Client: The target is bacterial V-type ATP synthase subunit E: MTANQDSTEKLREEILTDARTEGEKIIIRARQDAEAFLTNAAAEARGVRQERLDQARAEAARRSALILATVPMEADRFRAARIEALLESVHEEARQRLLAREGFEYNETMIGLASHAIRRMAGTAFTVKCSGMGKPATDNSLADEIASRVGRPVSITVSYEQDTTGDGVVIEDAEAHQIWDNRLLKRLERLWPDLRRQIALGAAFVAETESKGDNP

The starting nanobody, numbered sequentially like the target, is: QVQLQESGGGLVQAGGSLRLSCATSTHLSSIYAMAWFRQAPGKEREFVAVLRFIGGVPDYANSVKNRFTISRDNAKNTVYLQMNSLKPEDTAVYYCAAFLFLEDDLTPEDVDNWGQGTQVTVSS

A model of the two together, with the target as the first chain:
Amino acid sequence: MTANQDSTEKLREEILTDARTEGEKIIIRARQDAEAFLTNAAAEARGVRQERLDQARAEAARRSALILATVPMEADRFRAARIEALLESVHEEARQRLLAREGFEYNETMIGLASHAIRRMAGTAFTVKCSGMGKPATDNSLADEIASRVGRPVSITVSYEQDTTGDGVVIEDAEAHQIWDNRLLKRLERLWPDLRRQIALGAAFVAETESKGDNP
Amino acid sequence: QVQLQESGGGLVQAGGSLRLSCATSTHLSSIYAMAWFRQAPGKEREFVAVLRFIGGVPDYANSVKNRFTISRDNAKNTVYLQMNSLKPEDTAVYYCAAFLFLEDDLTPEDVDNWGQGTQVTVSS
Repeated sequence: MTANQDSTEKLREEILTDARTEGEKIIIRARQDAEAFLTNAAAEARGVRQERLDQARAEAARRSALILATVPMEADRFRAARIEALLESVHEEARQRLLAREGFEYNETMIGLASHAIRRMAGTAFTVKCSGMGKPATDNSLADEIASRVGRPVSITVSYEQDTTGDGVVIEDAEAHQIWDNRLLKRLERLWPDLRRQIALGAAFVAETESKGDNP
Repeated sequence: QVQLQESGGGLVQAGGSLRLSCATSTHLSSIYAMAWFRQAPGKEREFVAVLRFIGGVPDYANSVKNRFTISRDNAKNTVYLQMNSLKPEDTAVYYCAAFLFLEDDLTPEDVDNWGQGTQVTVSS
């Protein structure tokens, strides 16, 4: 009993020890495999998240660059539109003031326009067709004022017209070879292309000066 | 009729400064442009500077650019010519000129009214 029991008991304990050792190796390997799996999954998840963040940042940068590239063109378009609105407002205001005879002495202006035209015309005899003026108290005072300002010997005949032709003066030489139409609205439209260039240049100059002074 | 009166001329050493004034007998709003011309002895009147009152952008002869400045004071009906870094070749009689109408060329022949002139002498 004792020898046979001891031999059987030793074999039994060796089998159980080997089984525990193999079981511990299996558990250790399983824990190592699980740890490696979680580590690899975490690294993959970080990589995917980083790649998505990089893609989102690149897309945001592309969209931001596109927006910023268009800002100078939009600013120029707004500036041009403001200048055009200014020009239209000034043009309409000038028309209204001419129609109302506002801000100038009408008769003095007519004398100035007539004498200015005659100084630039050849010849010595002229007809000045005045609109919107009353006949002066003396028959020749307007003609004398115009002739005085021309600064050379000229013969001037003044014709007074009713207001149906528009305010201003029309100057003709005696043979009607040259006609200067200095009616006020006609004159405004004739001069407007040059006037608008001057106004636009002045407005652009002021805008550039304010931009440099206001924005560091 | 517009009357122009220059003042501020005189004798100055080279590198010095003078300020010319041109007083007008009327509001500057009735004037299209004011200019300065100068005439050295034996020479034609030459353009120096112009200020068109529409737009307000000045223009200068190349010989005075960056040294001279044209300006205005509407309250005083006066136009100024600030002359800096003066040279002996700037010696001349300086004339104020008024253009009452829109004129294409702004030449002496197109001037509506002249001032009587003021002498500027720049010594070496």

Consultant: All structures and outcomes here are computed predictions, not measurements.

Client: My first variant is G55→M/E103→S/D112→E. The nanobody's G55 grazes target Q198 and G202, its E103 rests against target H116, and its D112 salt-bridges target R119. Before I order it, does it hurt binding?

Consultant: Yes, predicted binding suffers badly, and no reliable pose emerges. Crowding at 55 or disturbed CDR3 contacts could be responsible.

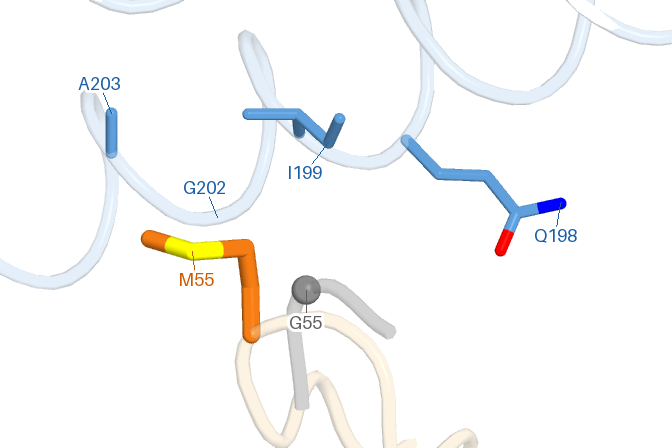
G55→M beside target Q198 and G202, with the old side chain gray, the new one orange and target residues blue. In every panel, a dashed line is a polar contact in that particular model; a bond that most other predictions lack is treated as absent in the text.

Client: L102, in CDR3, touches target L191 and L195. Would L102→P bind less well than the starting design?

Consultant: No, it is predicted to bind better and becomes the current lead. The pose shifts: proline keeps L191, while both it and the nanobody's I54 lose L195. Contacts don't explain the gain; proline may stiffen the loop favorably.

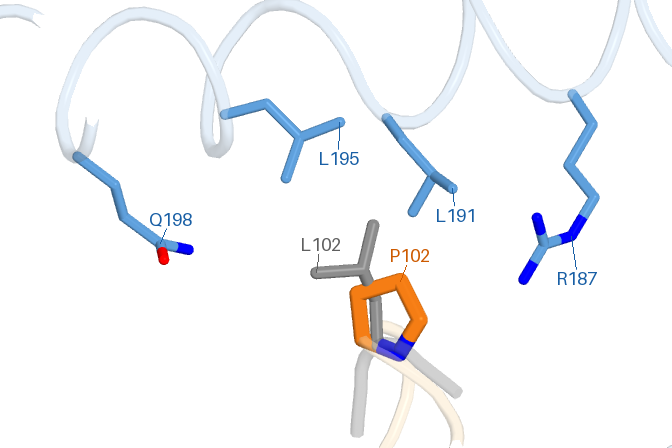
L102→P near target R187, L191 and L195.

Client: Y32 hydrogen-bonds to target Q198, R52 leans on that same residue, and D112 pairs with target R119. Does Y32→F/R52→P/D112→N reduce binding?

Consultant: Yes, predicted binding drops sharply, with no dependable pose. Losing the hydroxyl or the negative charge may matter, as may proline distorting CDR2.

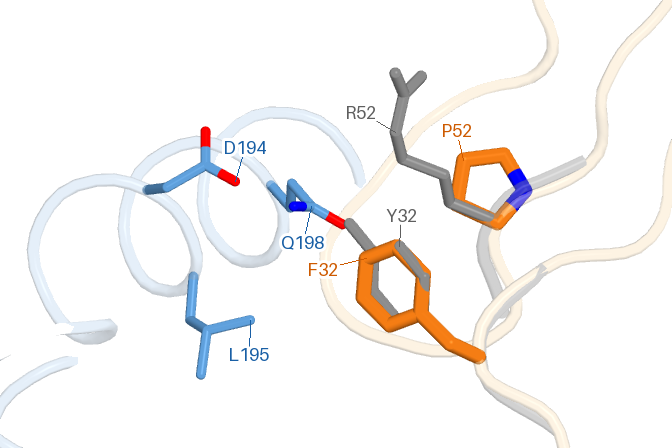
Overlay of Y32→F/R52→P near target D194, L195 and Q198.

Client: V57, in CDR2, contacts target L201 and F205, while CDR3's P108 and E109 have no steady partner. True or false: V57→I/P108→E/E109→A changes binding very little.

Consultant: False; modelled binding improves, making this the current lead. In a shifted pose, I57 keeps only L201, E108 stays free, and A109 grazes target R119 and R120. Nanobody I54 gains target Q198, the P102 backbone bonds to target R187, and E103 salt-bridges target R120, while D104 loses target H116 and R120. The rearrangement may explain the gain, but no single mutation can be credited.

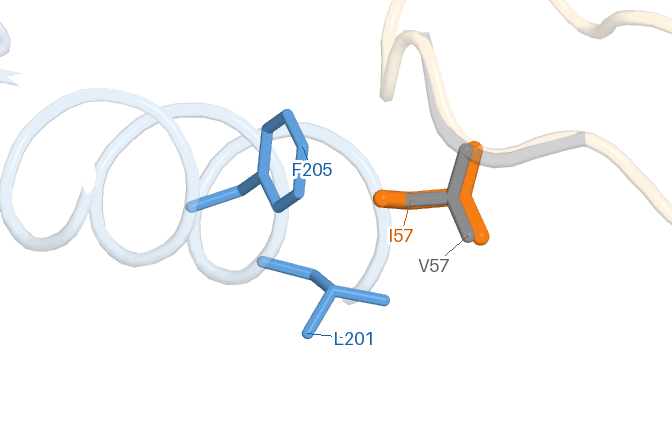
Overlay of V57→I beside target L201 and F205.

Client: F53 has no steady contact, I54 sits against target Q198 and I199, and E103 salt-bridges target R120, R187 and R190. Where does F53→Y/I54→G/E103→Y stand relative to the current lead?

Consultant: Far behind in predicted binding, without a credible pose. Glycine removes a hydrophobic side chain, and tyrosine cannot balance the arginines' charge; either could be costly.

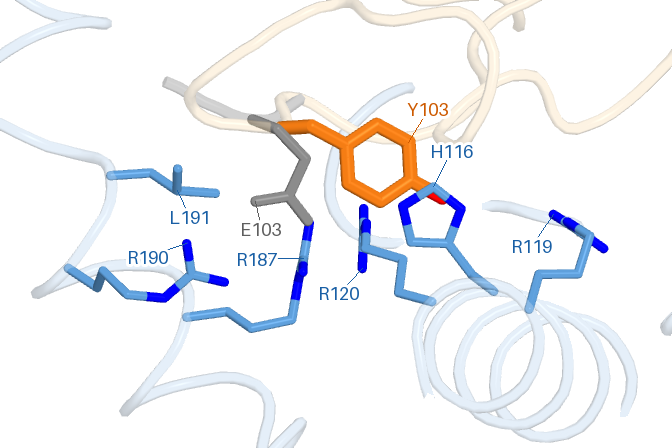
Overlay of E103→Y among target R120, R187 and R190.

Client: Y32 bonds to target Q198, G55 skims target Q198 and G202, and D104 lies near the like-charged target D194. Sort Y32→K/G55→R/D104→S: stronger binder, weaker binder, or no change?

Consultant: A much weaker binder, by prediction, with no settled pose. Any relief of repulsion at 104 is presumably outweighed by losing the tyrosine or adding positive charge against an arginine-rich site.

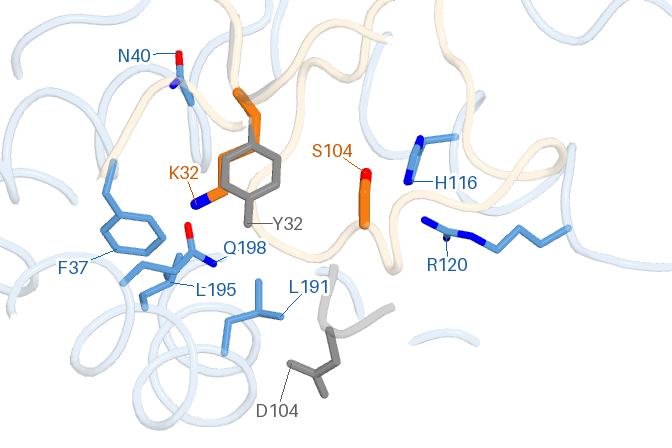
Overlay of Y32→K/D104→S with target H116, R120, L191 and Q198.

Client: I31 has no steady partner, F101 lies against target G112, L113 and H116, and E103 holds the target arginines. Before I order I31→L/F101→Y/E103→T, does it hurt binding?

Consultant: Yes, computed binding suffers greatly. The pose moves, Y101 loses H116, T103 only hydrogen-bonds to target R120, and P102 leaves target L191. The missing salt bridges are a plausible cause, since every variant so far that replaces E103 fares poorly.

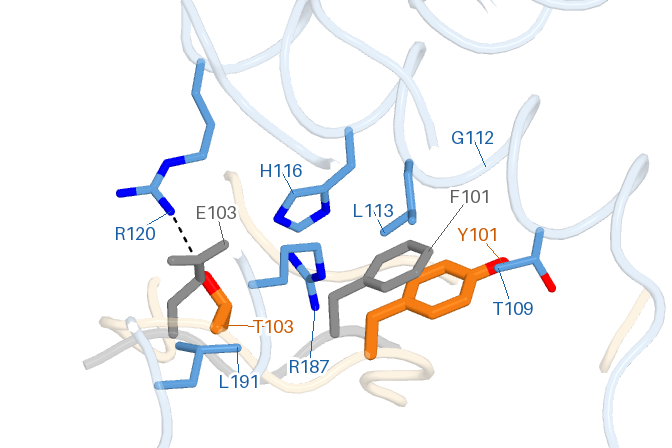
F101→Y/E103→T near target L113, H116, R120 and R187.

Client: I57 contacts target L201; I31 and L100 make no lasting contact. Would I31→T/I57→R/L100→P bind less well than the current lead?

Consultant: Yes, less well in the prediction. R57 hardly reaches L201, and the shifted pose breaks the links from E103 to target R120 and from D112 to target H116. Arginine may suit that hydrophobic spot poorly, or proline may bend CDR3.

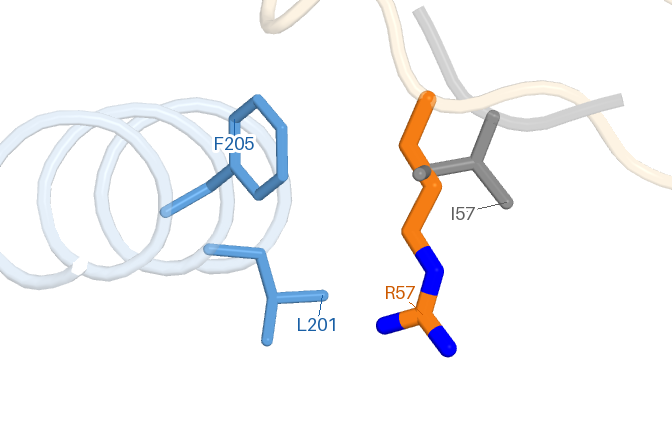
I57→R beside target L201 and F205.

Client: D105, in CDR3, has no steady target contact. Does D105→S reduce binding?

Consultant: No, predicted binding holds, and the current lead stays. Serine finds no partner either, although a pose shift eases D104 away from target D194. The side chain at 105 seems to contribute little.

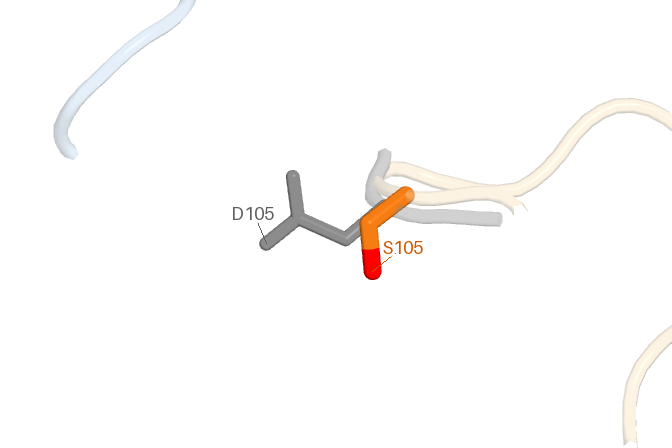
D105→S, with no target residue close enough to draw.

Client: P58 and F99 lack steady contacts, and D104 sits near target D194. True or false: P58→A/F99→I/D104→P changes binding very little.

Consultant: False; predicted binding improves, and this becomes the current lead. A58 and I99 remain without partners, while P104 meets target L191. As the pose adjusts, I57 gains target Q198 and A109 settles against target R120, though E103's salt bridge to target R120 and D112's bond to target H116 disappear. Trading repulsion for hydrophobic contact plausibly helps, but the other mutations may contribute.

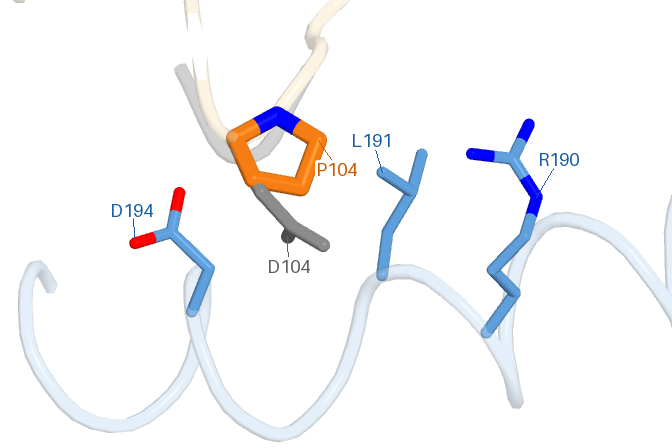
D104→P near target R190, L191 and D194.

Client: P102 now touches target L191 and L195, and its backbone bonds to target R187. Where does P102→E stand?

Consultant: Behind the current lead in modelled binding. Glutamate keeps those contacts but brings negative charge near target D194. Repulsion, lost rigidity or both probably account for it.

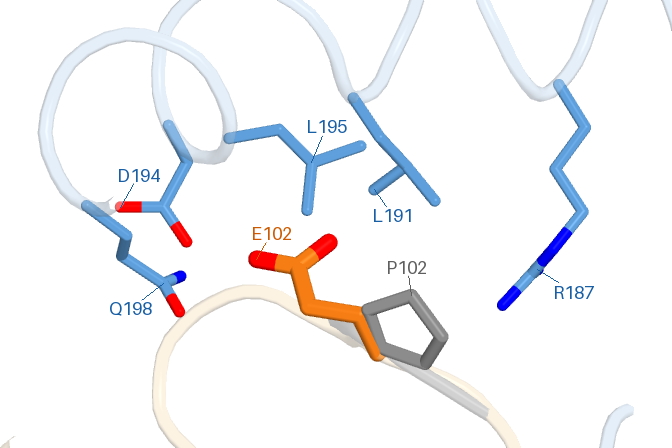
P102→E among target R187, L191, D194 and L195.

Client: T107 grazes target R120, D110 bonds to target H116 and salt-bridges R120, and D112 pairs with target R119. Is T107→M/D110→A/D112→F stronger, weaker or unchanged?

Consultant: Predicted to be far weaker, with no trustworthy pose. Removing both aspartates likely deprives this basic target helix of its charge partners.

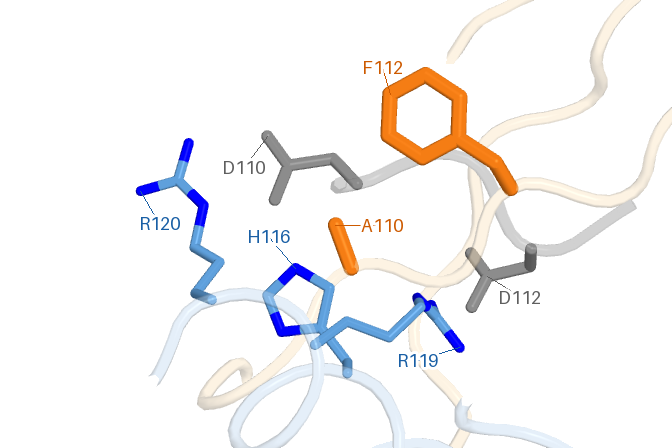
Overlay of D110→A/D112→F beside target H116, R119 and R120.

Client: F101 covers target G112, L113 and H116, and P104 touches target L191. A109 nestles against target R119 and R120, its backbone bonding to R119. Before I order F101→Y/P104→D/A109→E, does it hurt binding?

Consultant: Yes, binding is expected to suffer. Y101 keeps its contacts and, like E103 and D112, gains a hydrogen bond to H116, while D110 loses its own. Both D104 and P102 lose L191, and E109 only skims the arginines. The new bonds apparently cannot repay the lost packing.

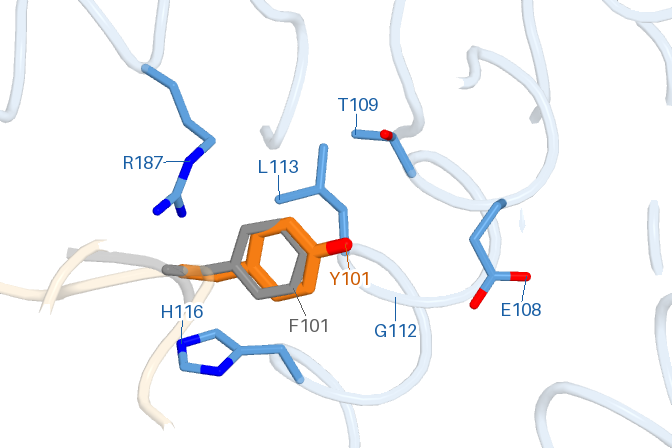
F101→Y against target G112, L113 and H116.

Client: I54 contacts target Q198 and I199, A109 target R119 and R120, and D112 target R119. Does I54→R/A109→R/D112→E reduce binding?

Consultant: Yes, predicted binding falls steeply, leaving no convincing pose. The new arginines may disrupt packing or repel the target's own, and glutamate's extra length might misplace the salt bridge.

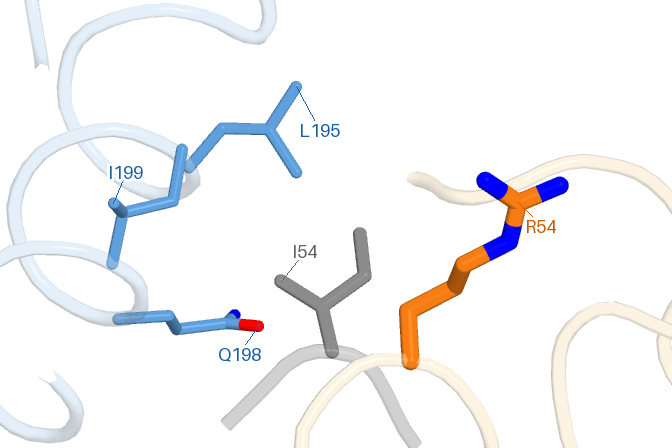
I54→R near target L195, Q198 and I199.

Client: F101 rests on target G112, L113 and H116, L106 brushes target R120, and D110 engages target H116 and R120. True or false: F101→D/L106→E/D110→H changes binding very little.

Consultant: False; computed binding deteriorates severely, and the pose is unresolved. Losing an aromatic contact together with a salt bridge is a likely explanation.

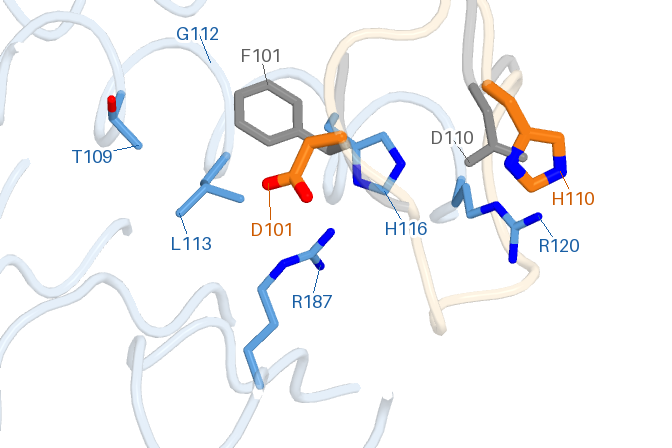
Overlay of F101→D/D110→H near target G112, L113, H116 and R120.

Client: I99 has no steady partner, P102 contacts target R187, L191 and L195, and P104 shares L191. Where does I99→L/P102→F/P104→D stand?

Consultant: Far behind the current lead in the prediction. F102 keeps proline's contacts and adds target D194, but D104 puts like charge beside that aspartate. A109 loses its packing against target R120, and D110 its bond to target H116. Repulsion and a looser loop may outweigh the added contact.

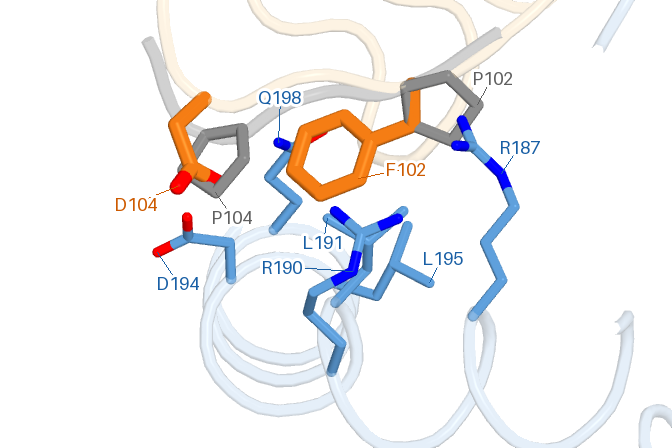
P102→F/P104→D near target R187, L191, D194 and L195.

Client: Y32 bonds to target Q198, E103 salt-bridges target R187 and R190, and A109 sits against target R119 and R120. Sort Y32→F/E103→V/A109→E: stronger, weaker or no change?

Consultant: Much weaker, as modelled, with no reliable placement. Phenylalanine lacks the hydroxyl, valine lacks the charge, and glutamate may fit poorly where alanine sits; their effects cannot be separated.

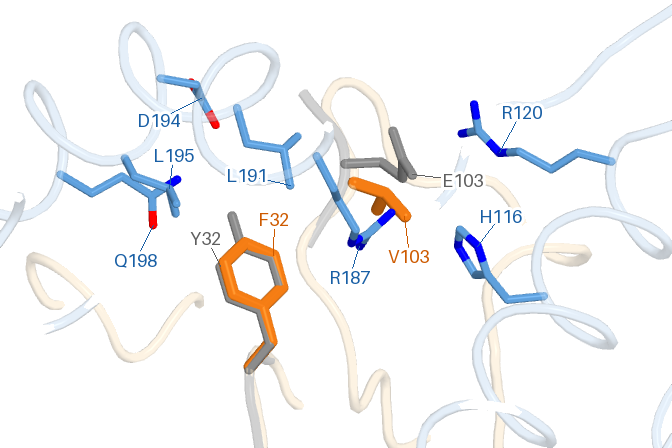
Overlay of Y32→F/E103→V with target H116, R120, R187 and Q198.

Client: D105 now bonds to target R120 through its backbone. Is D105→N a stronger binder, a weaker one, or no change?

Consultant: No real change in predicted binding, so the current lead stays. The pose shifts and N105 merely brushes R120, suggesting that this bond is dispensable.

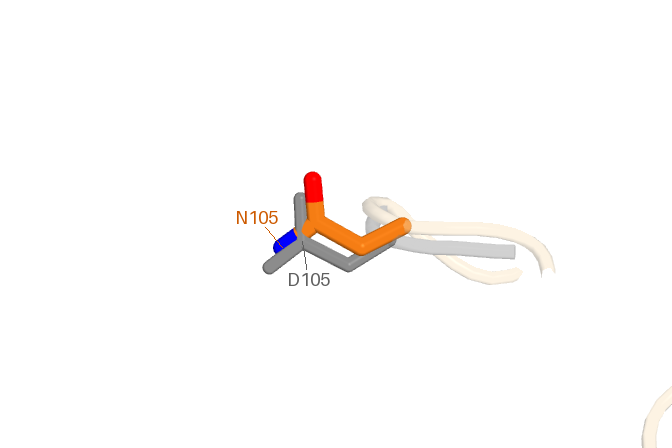
D105→N, with no target residue near enough to show.

Client: Which design is best overall?

Consultant: The one carrying V57→I/P58→A/F99→I/L102→P/D104→P/P108→E/E109→A. It has a confidently modelled interface and is predicted to bind far better than the start: QVQLQESGGGLVQAGGSLRLSCATSTHLSSIYAMAWFRQAPGKEREFVAVLRFIGGIADYANSVKNRFTISRDNAKNTVYLQMNSLKPEDTAVYYCAAILFPEPDLTEADVDNWGQGTQVTVSS

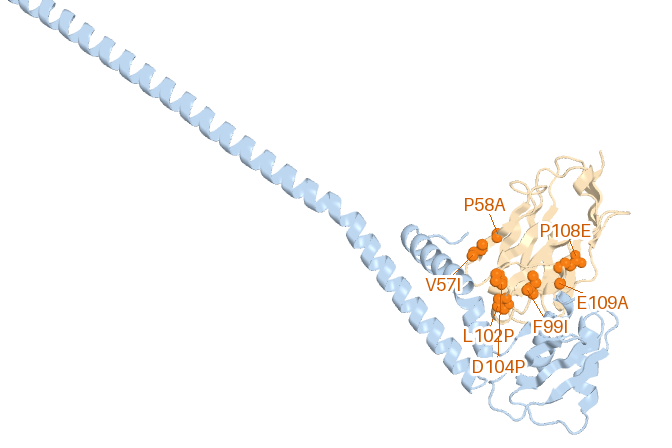
The final complex, with the target pale blue, the nanobody pale orange and side chains that differ from the start as orange spheres.

Client: What does this target want from a binder?

Consultant: The predictions favor acidic CDR3 residues facing the target's arginines: E103 for R187 and R190, D110 for R120, and D112 for R119. Alongside them, they favor aromatic F101 against target G112, L113 and H116, and small A109 against target R119 and R120. Compact prolines at 102 and 104 suit the patch around target L191, though only the gain at 102 is isolated. From CDR1 and CDR2, they favor Y32 hydrogen-bonding to target Q198, with hydrophobic I54 and I57 against target I199 and L201.

They disfavor acids at 102 or 104, near target D194, and variants that remove the salt-bridging acids or add arginine at 54, 55, 57 or 109. Position 105 tolerates serine or asparagine. Most of these preferences are inferred from combined mutations, so each position's share remains uncertain.